The target was a DUF4283 domain-containing protein from Hibiscus.

Target sequence: MSRALIVRLLRRSISYRVLWNHIQSLWQPLGRFQLVDLDNEYFKVKFEKEDDYTKVLIDGPWTIFGSYLTVQPWSREFSTSQLHLAYVVVWVRLPGLPIRYYTKNLFRCIVDVIGKVIKADYNIDVGERDKFVPFAVMVDLNKPLLPCVGIDDFTQRLEYEGLHQI

Starting binder sequence: MILLAEIKGPVSREIIRRIEEKGARVHEEGNVLMIVLDSEDRQTQLSLLNLIVNLRYVEPKLKLEDIDFYHPLSKEGKEFYEEIKRKLQ

All structures and effects on binding below are a prediction model's plausible guesses, and none was measured.

## Trial 1

Mutating binder leucine 49 to methionine and tyrosine 57 to tryptophan improved the modelled interface, and both mutations entered the running best. Both lay in helix 2. Trp57 kept the tyrosine's contacts with target Leu57 and Pro73, and its larger ring also reached Val71 and Gln72. Met49 stayed against target Val89 but exchanged Ile118 for Trp91. Elsewhere, binder Ser74 gained a hydrogen bond to target Asp121. Broader nonpolar packing may explain the gain, though neither mutation was tested alone.

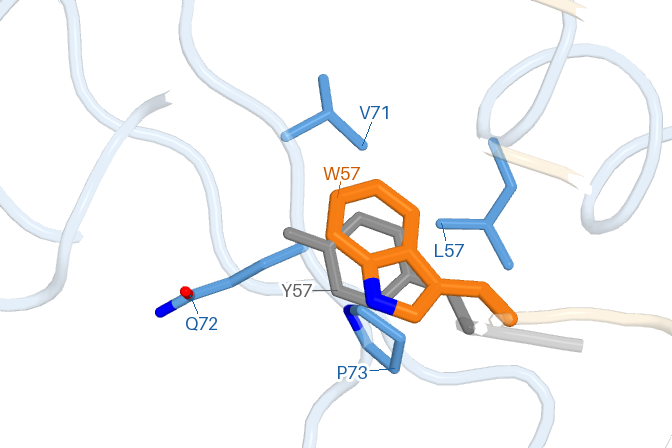
Binder tyrosine 57 (gray) to tryptophan (orange), with target Leu57, Val71, Gln72 and Pro73 in blue. Here and below, any dashes link polar atoms that lie close in one sampled model; a bond that most other predictions lack is treated as absent in the text.

## Trial 2

Changing leucine 55 to histidine and valine 58 to glutamate was predicted to be severely damaging. In helix 2 of the running best, Leu55 had touched target Ile58, and Val58 had rested against target Thr54, Leu57 and Ile58. The variant could not be placed reliably on the target. Polar or charged groups probably suited this largely hydrophobic patch poorly.

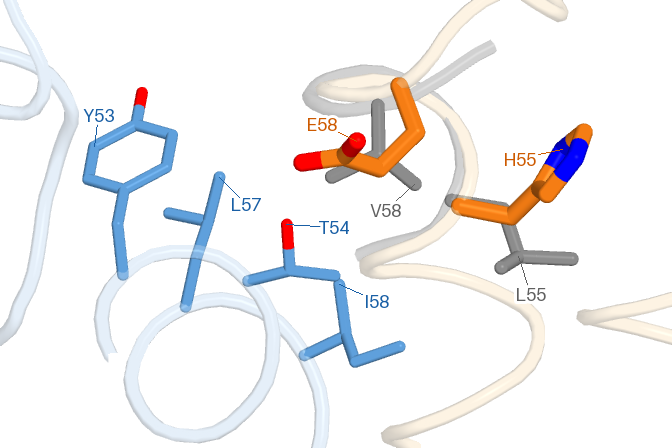
Binder leucine 55 to histidine and valine 58 to glutamate, with target Tyr53, Thr54, Leu57 and Ile58.

## Trial 3

The single mutation of leucine 51 to arginine was predicted to stabilize the complex and was carried forward. Like the leucine, this helix 2 arginine lay against target Ile58, but it also formed a salt bridge with Asp59. Its aliphatic stem and charged tip apparently matched a spot where hydrophobic surface bordered an acid, outweighing some contacts lost further along the helix.

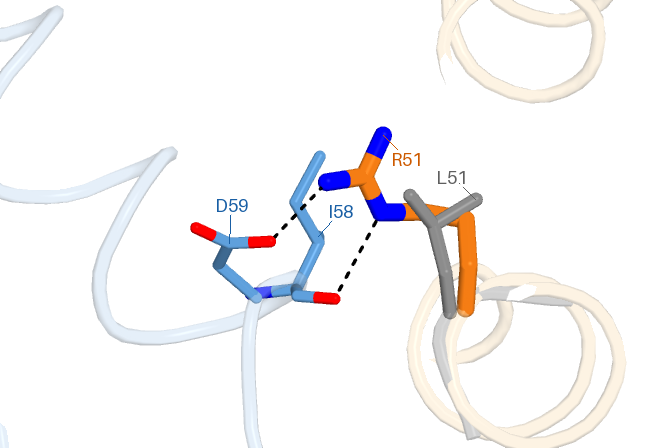
Binder leucine 51 to arginine, with target Ile58 and Asp59.

## Trial 4

Histidine 71 to glutamate was predicted to be tolerated, with no clear benefit, so the running best stood. Neither side chain engaged the target consistently from this loop. The binder shifted, bringing its Met49 and Leu64 onto target Ile118 while its Val58 left target Ile58, changes that may have offset each other.

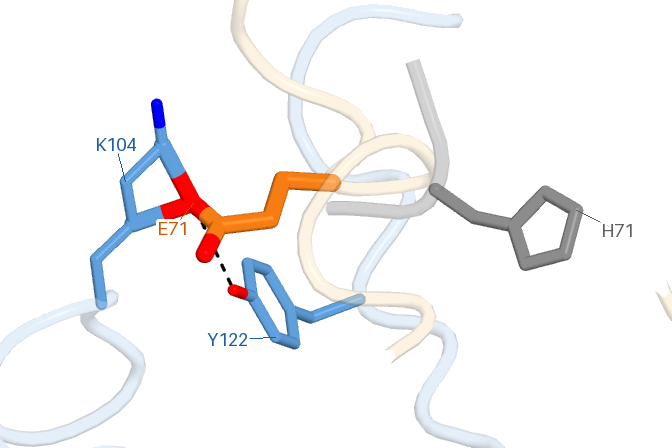
Binder histidine 71 to glutamate, with the old binder overlaid on the new pose and target Lys104 and Tyr122 drawn.

## Trial 5

With methionine 1 to glutamine and tyrosine 81 to glutamine, the modelled interface was essentially unchanged, and neither mutation was kept. These positions, at the binder's amino terminus and in helix 3, had no lasting contact with the target before or after.

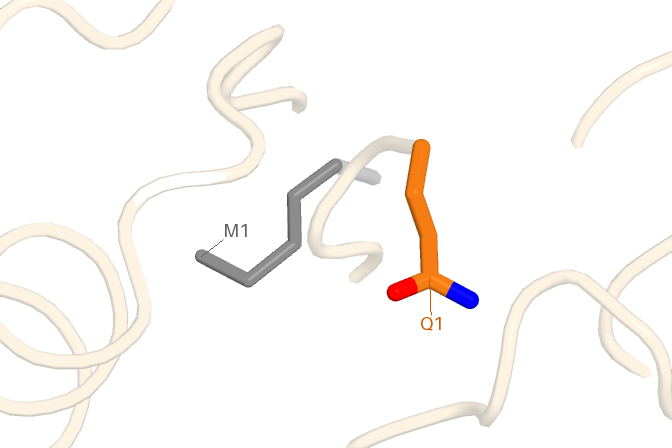
Binder methionine 1 to glutamine, with the old binder overlaid on the new pose and no target residue near enough to draw.

## Trial 6

A variant combining glutamine 45 to glutamate with histidine 71 to glutamate greatly underperformed the running best in silico. Gln45 in binder helix 2 had leaned on target Trp91. Glu45 lost that contact, Glu71 made no stable one, and the binder docked differently. Since the mutation at 71 had been tolerated alone, position 45 was the likelier cause.

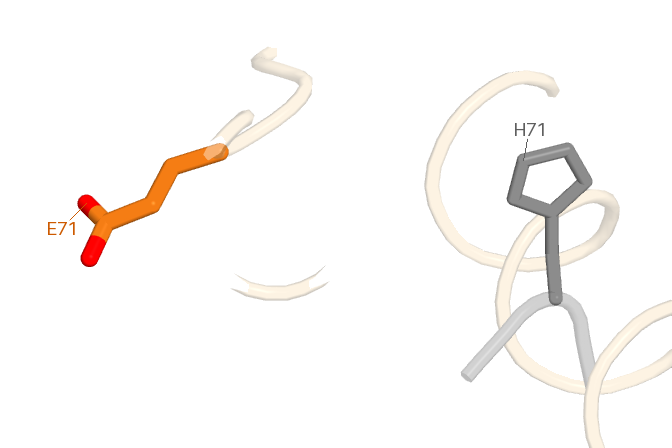
Binder histidine 71 to glutamate, with the old binder superimposed on the new pose and no target residue in range.

## Trial 7

Together, leucine 3 to methionine and isoleucine 84 to leucine were predicted to destabilize the complex severely. Neither binder position, in strand 1 and helix 3 respectively, touched the target consistently in either design. The contacts did not explain the loss.

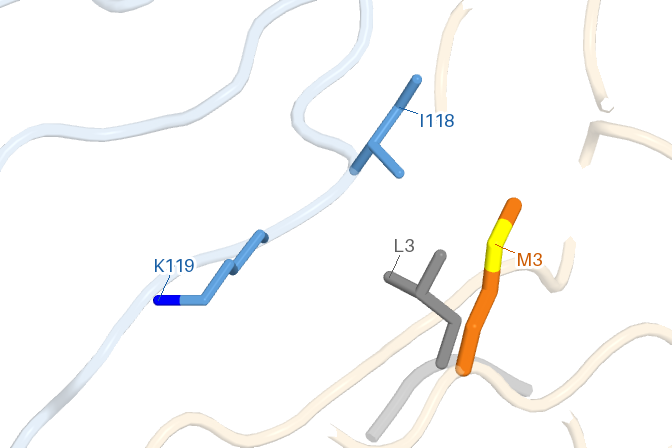
Binder leucine 3 to methionine, with target Ile118 and Lys119.

## Trial 8

When glutamine 45 to glutamate was tried alone, the modelled interface deteriorated sharply. The neutral amide had lain against target Trp91, whereas the carboxylate variant had no dependable placement. The two side chains are nearly the same shape, which pointed to the added negative charge, perhaps because a carboxylate is costly to shield from water.

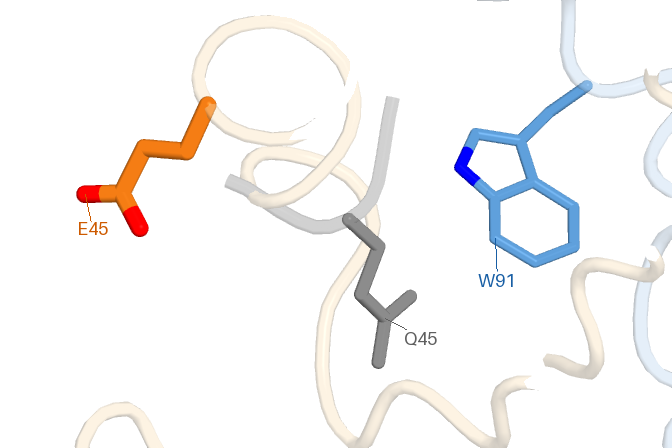
Binder glutamine 45 to glutamate beside target Trp91, with the variant overlaid on the earlier pose.

## Trial 9

The design carrying leucine 46 to lysine and asparagine 54 to leucine, both in helix 2, was expected to be a weaker binder. Leu46 had nestled against target Val89, Val90, Trp91 and Gly162, while the lysine offered only a hydrogen bond to the Gly162 backbone. Binder Leu54 touched target Ile58 and Gly60 but lacked the asparagine's hydrogen bond to the Ile58 backbone. Either the lost packing or the lost bond could have been responsible.

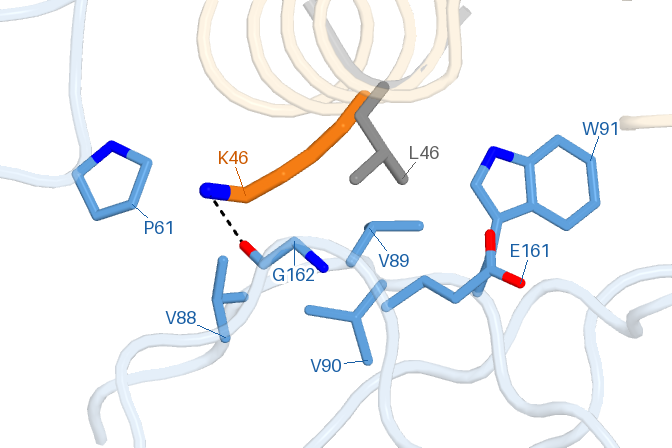
Binder leucine 46 to lysine, with target residues including Val89, Val90, Trp91 and Gly162.

## Trial 10

Mutating methionine 49 to lysine and phenylalanine 80 to tyrosine was predicted to be highly damaging. No trustworthy binding arrangement emerged. Binder Met49 had sat among target Val89, Trp91 and Ala136, whereas Phe80 in helix 3 had no regular partner on the target. Putting a charge into that nonpolar patch was the more plausible cause, although it was not isolated.

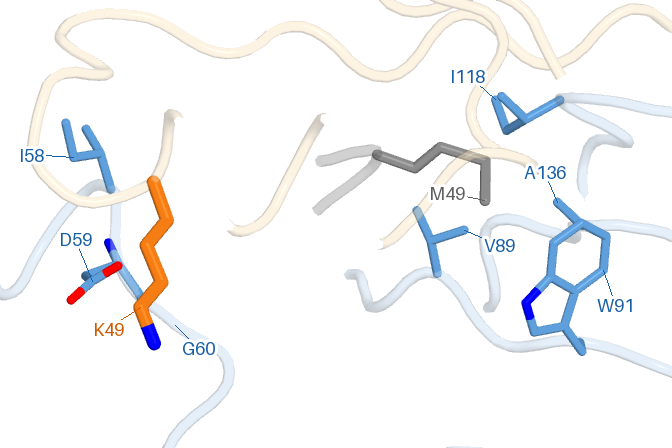
Binder methionine 49 to lysine, overlaid on the earlier pose, with target residues including Val89, Trp91, Ile118 and Ala136.

## Trial 11

After leucine 55 to glycine and glutamate 76 to glycine, the modelled interface deteriorated. Binder Gly55 gave up the contact with target Ile58, while the backbone of Gly76, in helix 3, hydrogen-bonded to target Asp121. Binder Arg42 and Gln45 also came off target Trp91, which binder Leu3 now touched. Lost packing and glycine's tendency to loosen helices may have outweighed the new contacts.

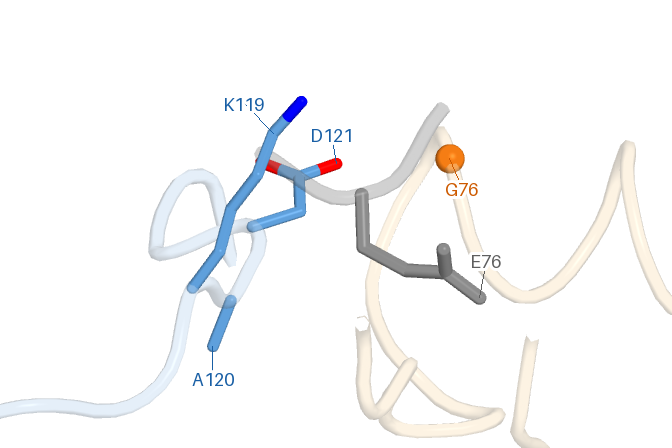
Binder glutamate 76 to glycine, with target Lys119, Ala120 and Asp121.

## Trial 12

Leucine 73 to glutamate, paired with phenylalanine 80 to leucine, was predicted to be advantageous, and both joined the running best. Binder Leu73 had made no persistent contact from its loop, but Glu73 formed a salt bridge with target Arg93. Position 80 stayed out of the interface.

The binder also shifted. Its Arg18 gained a salt bridge with target Asp51 and its Leu64 met target Ile118, while its Arg42 and Gln45 left target Trp91. The new charge pairs plausibly helped, but an indirect contribution from Leu80 could not be excluded.

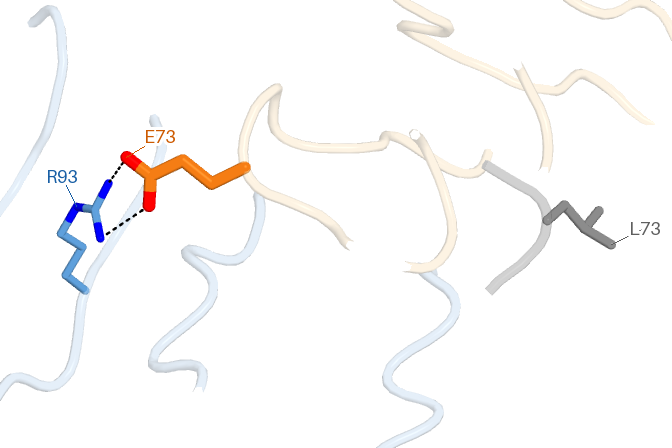
Binder leucine 73 to glutamate beside target Arg93, with the old binder overlaid on the new pose.

## Trial 13

Two charge reversals, lysine 22 to glutamate and glutamate 73 to arginine, were predicted to destabilize the complex greatly. Position 22 in binder helix 1 lost its salt bridge with target Asp59. Position 73 lost its bridge with target Arg93, and the new arginine only grazed target Val133. Each side chain now carried the same charge as its former partner, a likely reason for the decline, though their shares could not be separated.

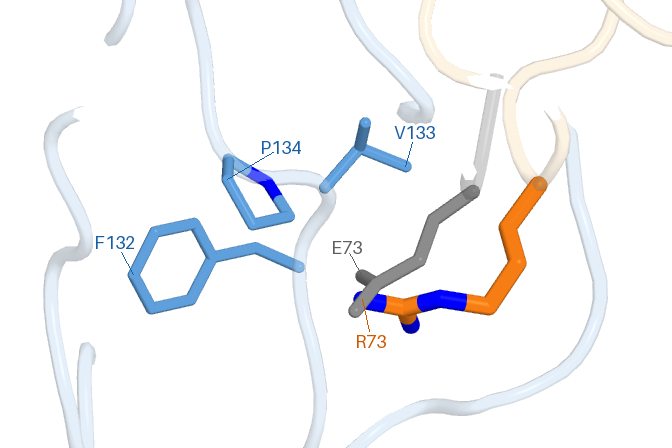
Binder glutamate 73 to arginine, with the old binder overlaid on the new pose and target Phe132, Val133 and Pro134 drawn.

## Trial 14

Glutamine 45 to glutamate, now made in the updated running best, underperformed in silico. This time neither side chain held a contact with the target, so lost packing on target Trp91 could not be the whole account of this mutation. Binder Lys78 came near the like-charged target Arg129, but the contacts gave no clear explanation.

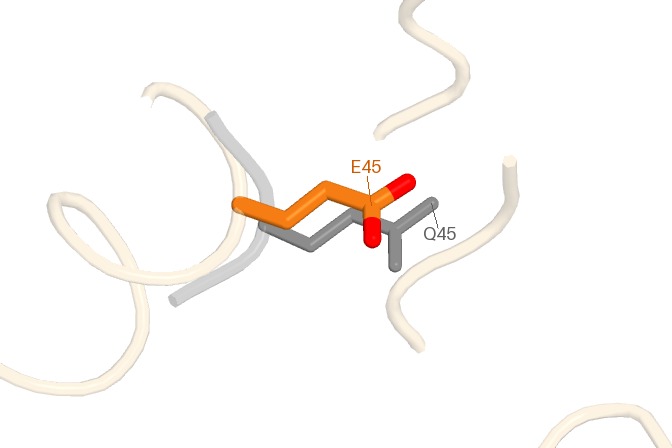
Binder glutamine 45 to glutamate, with no target residue close enough to show.

## Trial 15

With arginine 18 to valine and phenylalanine 69 to valine, the design was expected to be a much weaker binder. In helix 1, Val18 still touched target Ile58 but lost Thr54 and the salt bridge with Asp51. In strand 4, Phe69 had spanned target Trp91, Ile118 and Ala136, whereas valine reached only Trp91. The short side chains probably left too much of these surfaces unengaged.

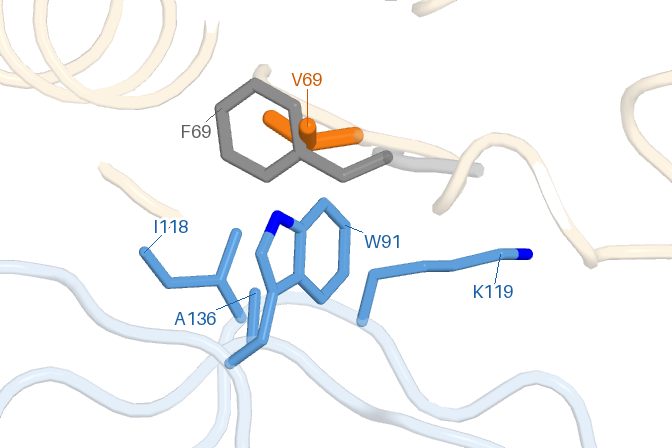
Binder phenylalanine 69 to valine, with target Trp91, Ile118, Lys119 and Ala136.

## Trial 16

Arginine 18 to histidine plus leucine 48 to methionine performed about as well as the running best in silico and was not adopted. Binder His18 traded the arginine's contacts, including the bridge to target Asp51, for packing against target Lys55 and Asp59 and a hydrogen bond to the latter. This may have compensated. Position 48 in helix 2 had no stable target contact with either side chain.

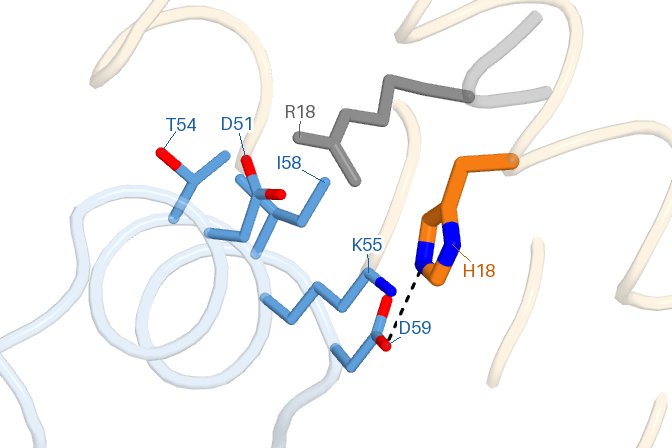
Binder arginine 18 to histidine, with target Asp51, Thr54, Lys55, Ile58 and Asp59.

## Final design

The overall best design came from trial 12 and far outperformed the start in silico, with a confidently predicted interface. It carried leucine 49 to methionine, leucine 51 to arginine, tyrosine 57 to tryptophan, leucine 73 to glutamate and phenylalanine 80 to leucine.

Final binder sequence: MILLAEIKGPVSREIIRRIEEKGARVHEEGNVLMIVLDSEDRQTQLSLMNRIVNLRWVEPKLKLEDIDFYHPESKEGKELYEEIKRKLQ

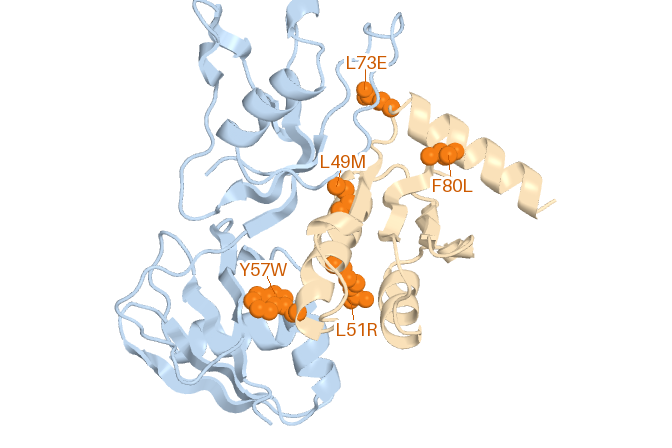
The final complex, with the target pale blue, the binder pale orange and the side chains that differ from the start as orange spheres.

## What the predictions favored

The predictions favored a largely nonpolar face on binder helix 2. Leu46, Met49 and Val53 covered the target strand from Val89 to Trp91, while binder Leu55, Trp57 and Val58 covered the patch formed by target Leu57, Ile58 and Pro73. The large aromatic binder Phe69 extended this packing across target Trp91, Ile118 and Ala136, and the amides of binder Asn50 and Asn54 bonded to the target backbone.

Around this core, the preferred designs offered complementary charges: binder Lys22 and Arg51 for target Asp59, and binder Glu73 for target Arg93. Position 18 accepted arginine or histidine, each reaching a target aspartate. Of the retained mutations, only Arg51 showed its predicted benefit in isolation.

The predictions consistently disfavored glutamate at binder position 45. With the caveat that the evidence came from paired mutations, they also argued against charges at 46, 49 or 58, histidine or glycine at 55, valine at 18 and 69, and reversed charges at 22 and 73.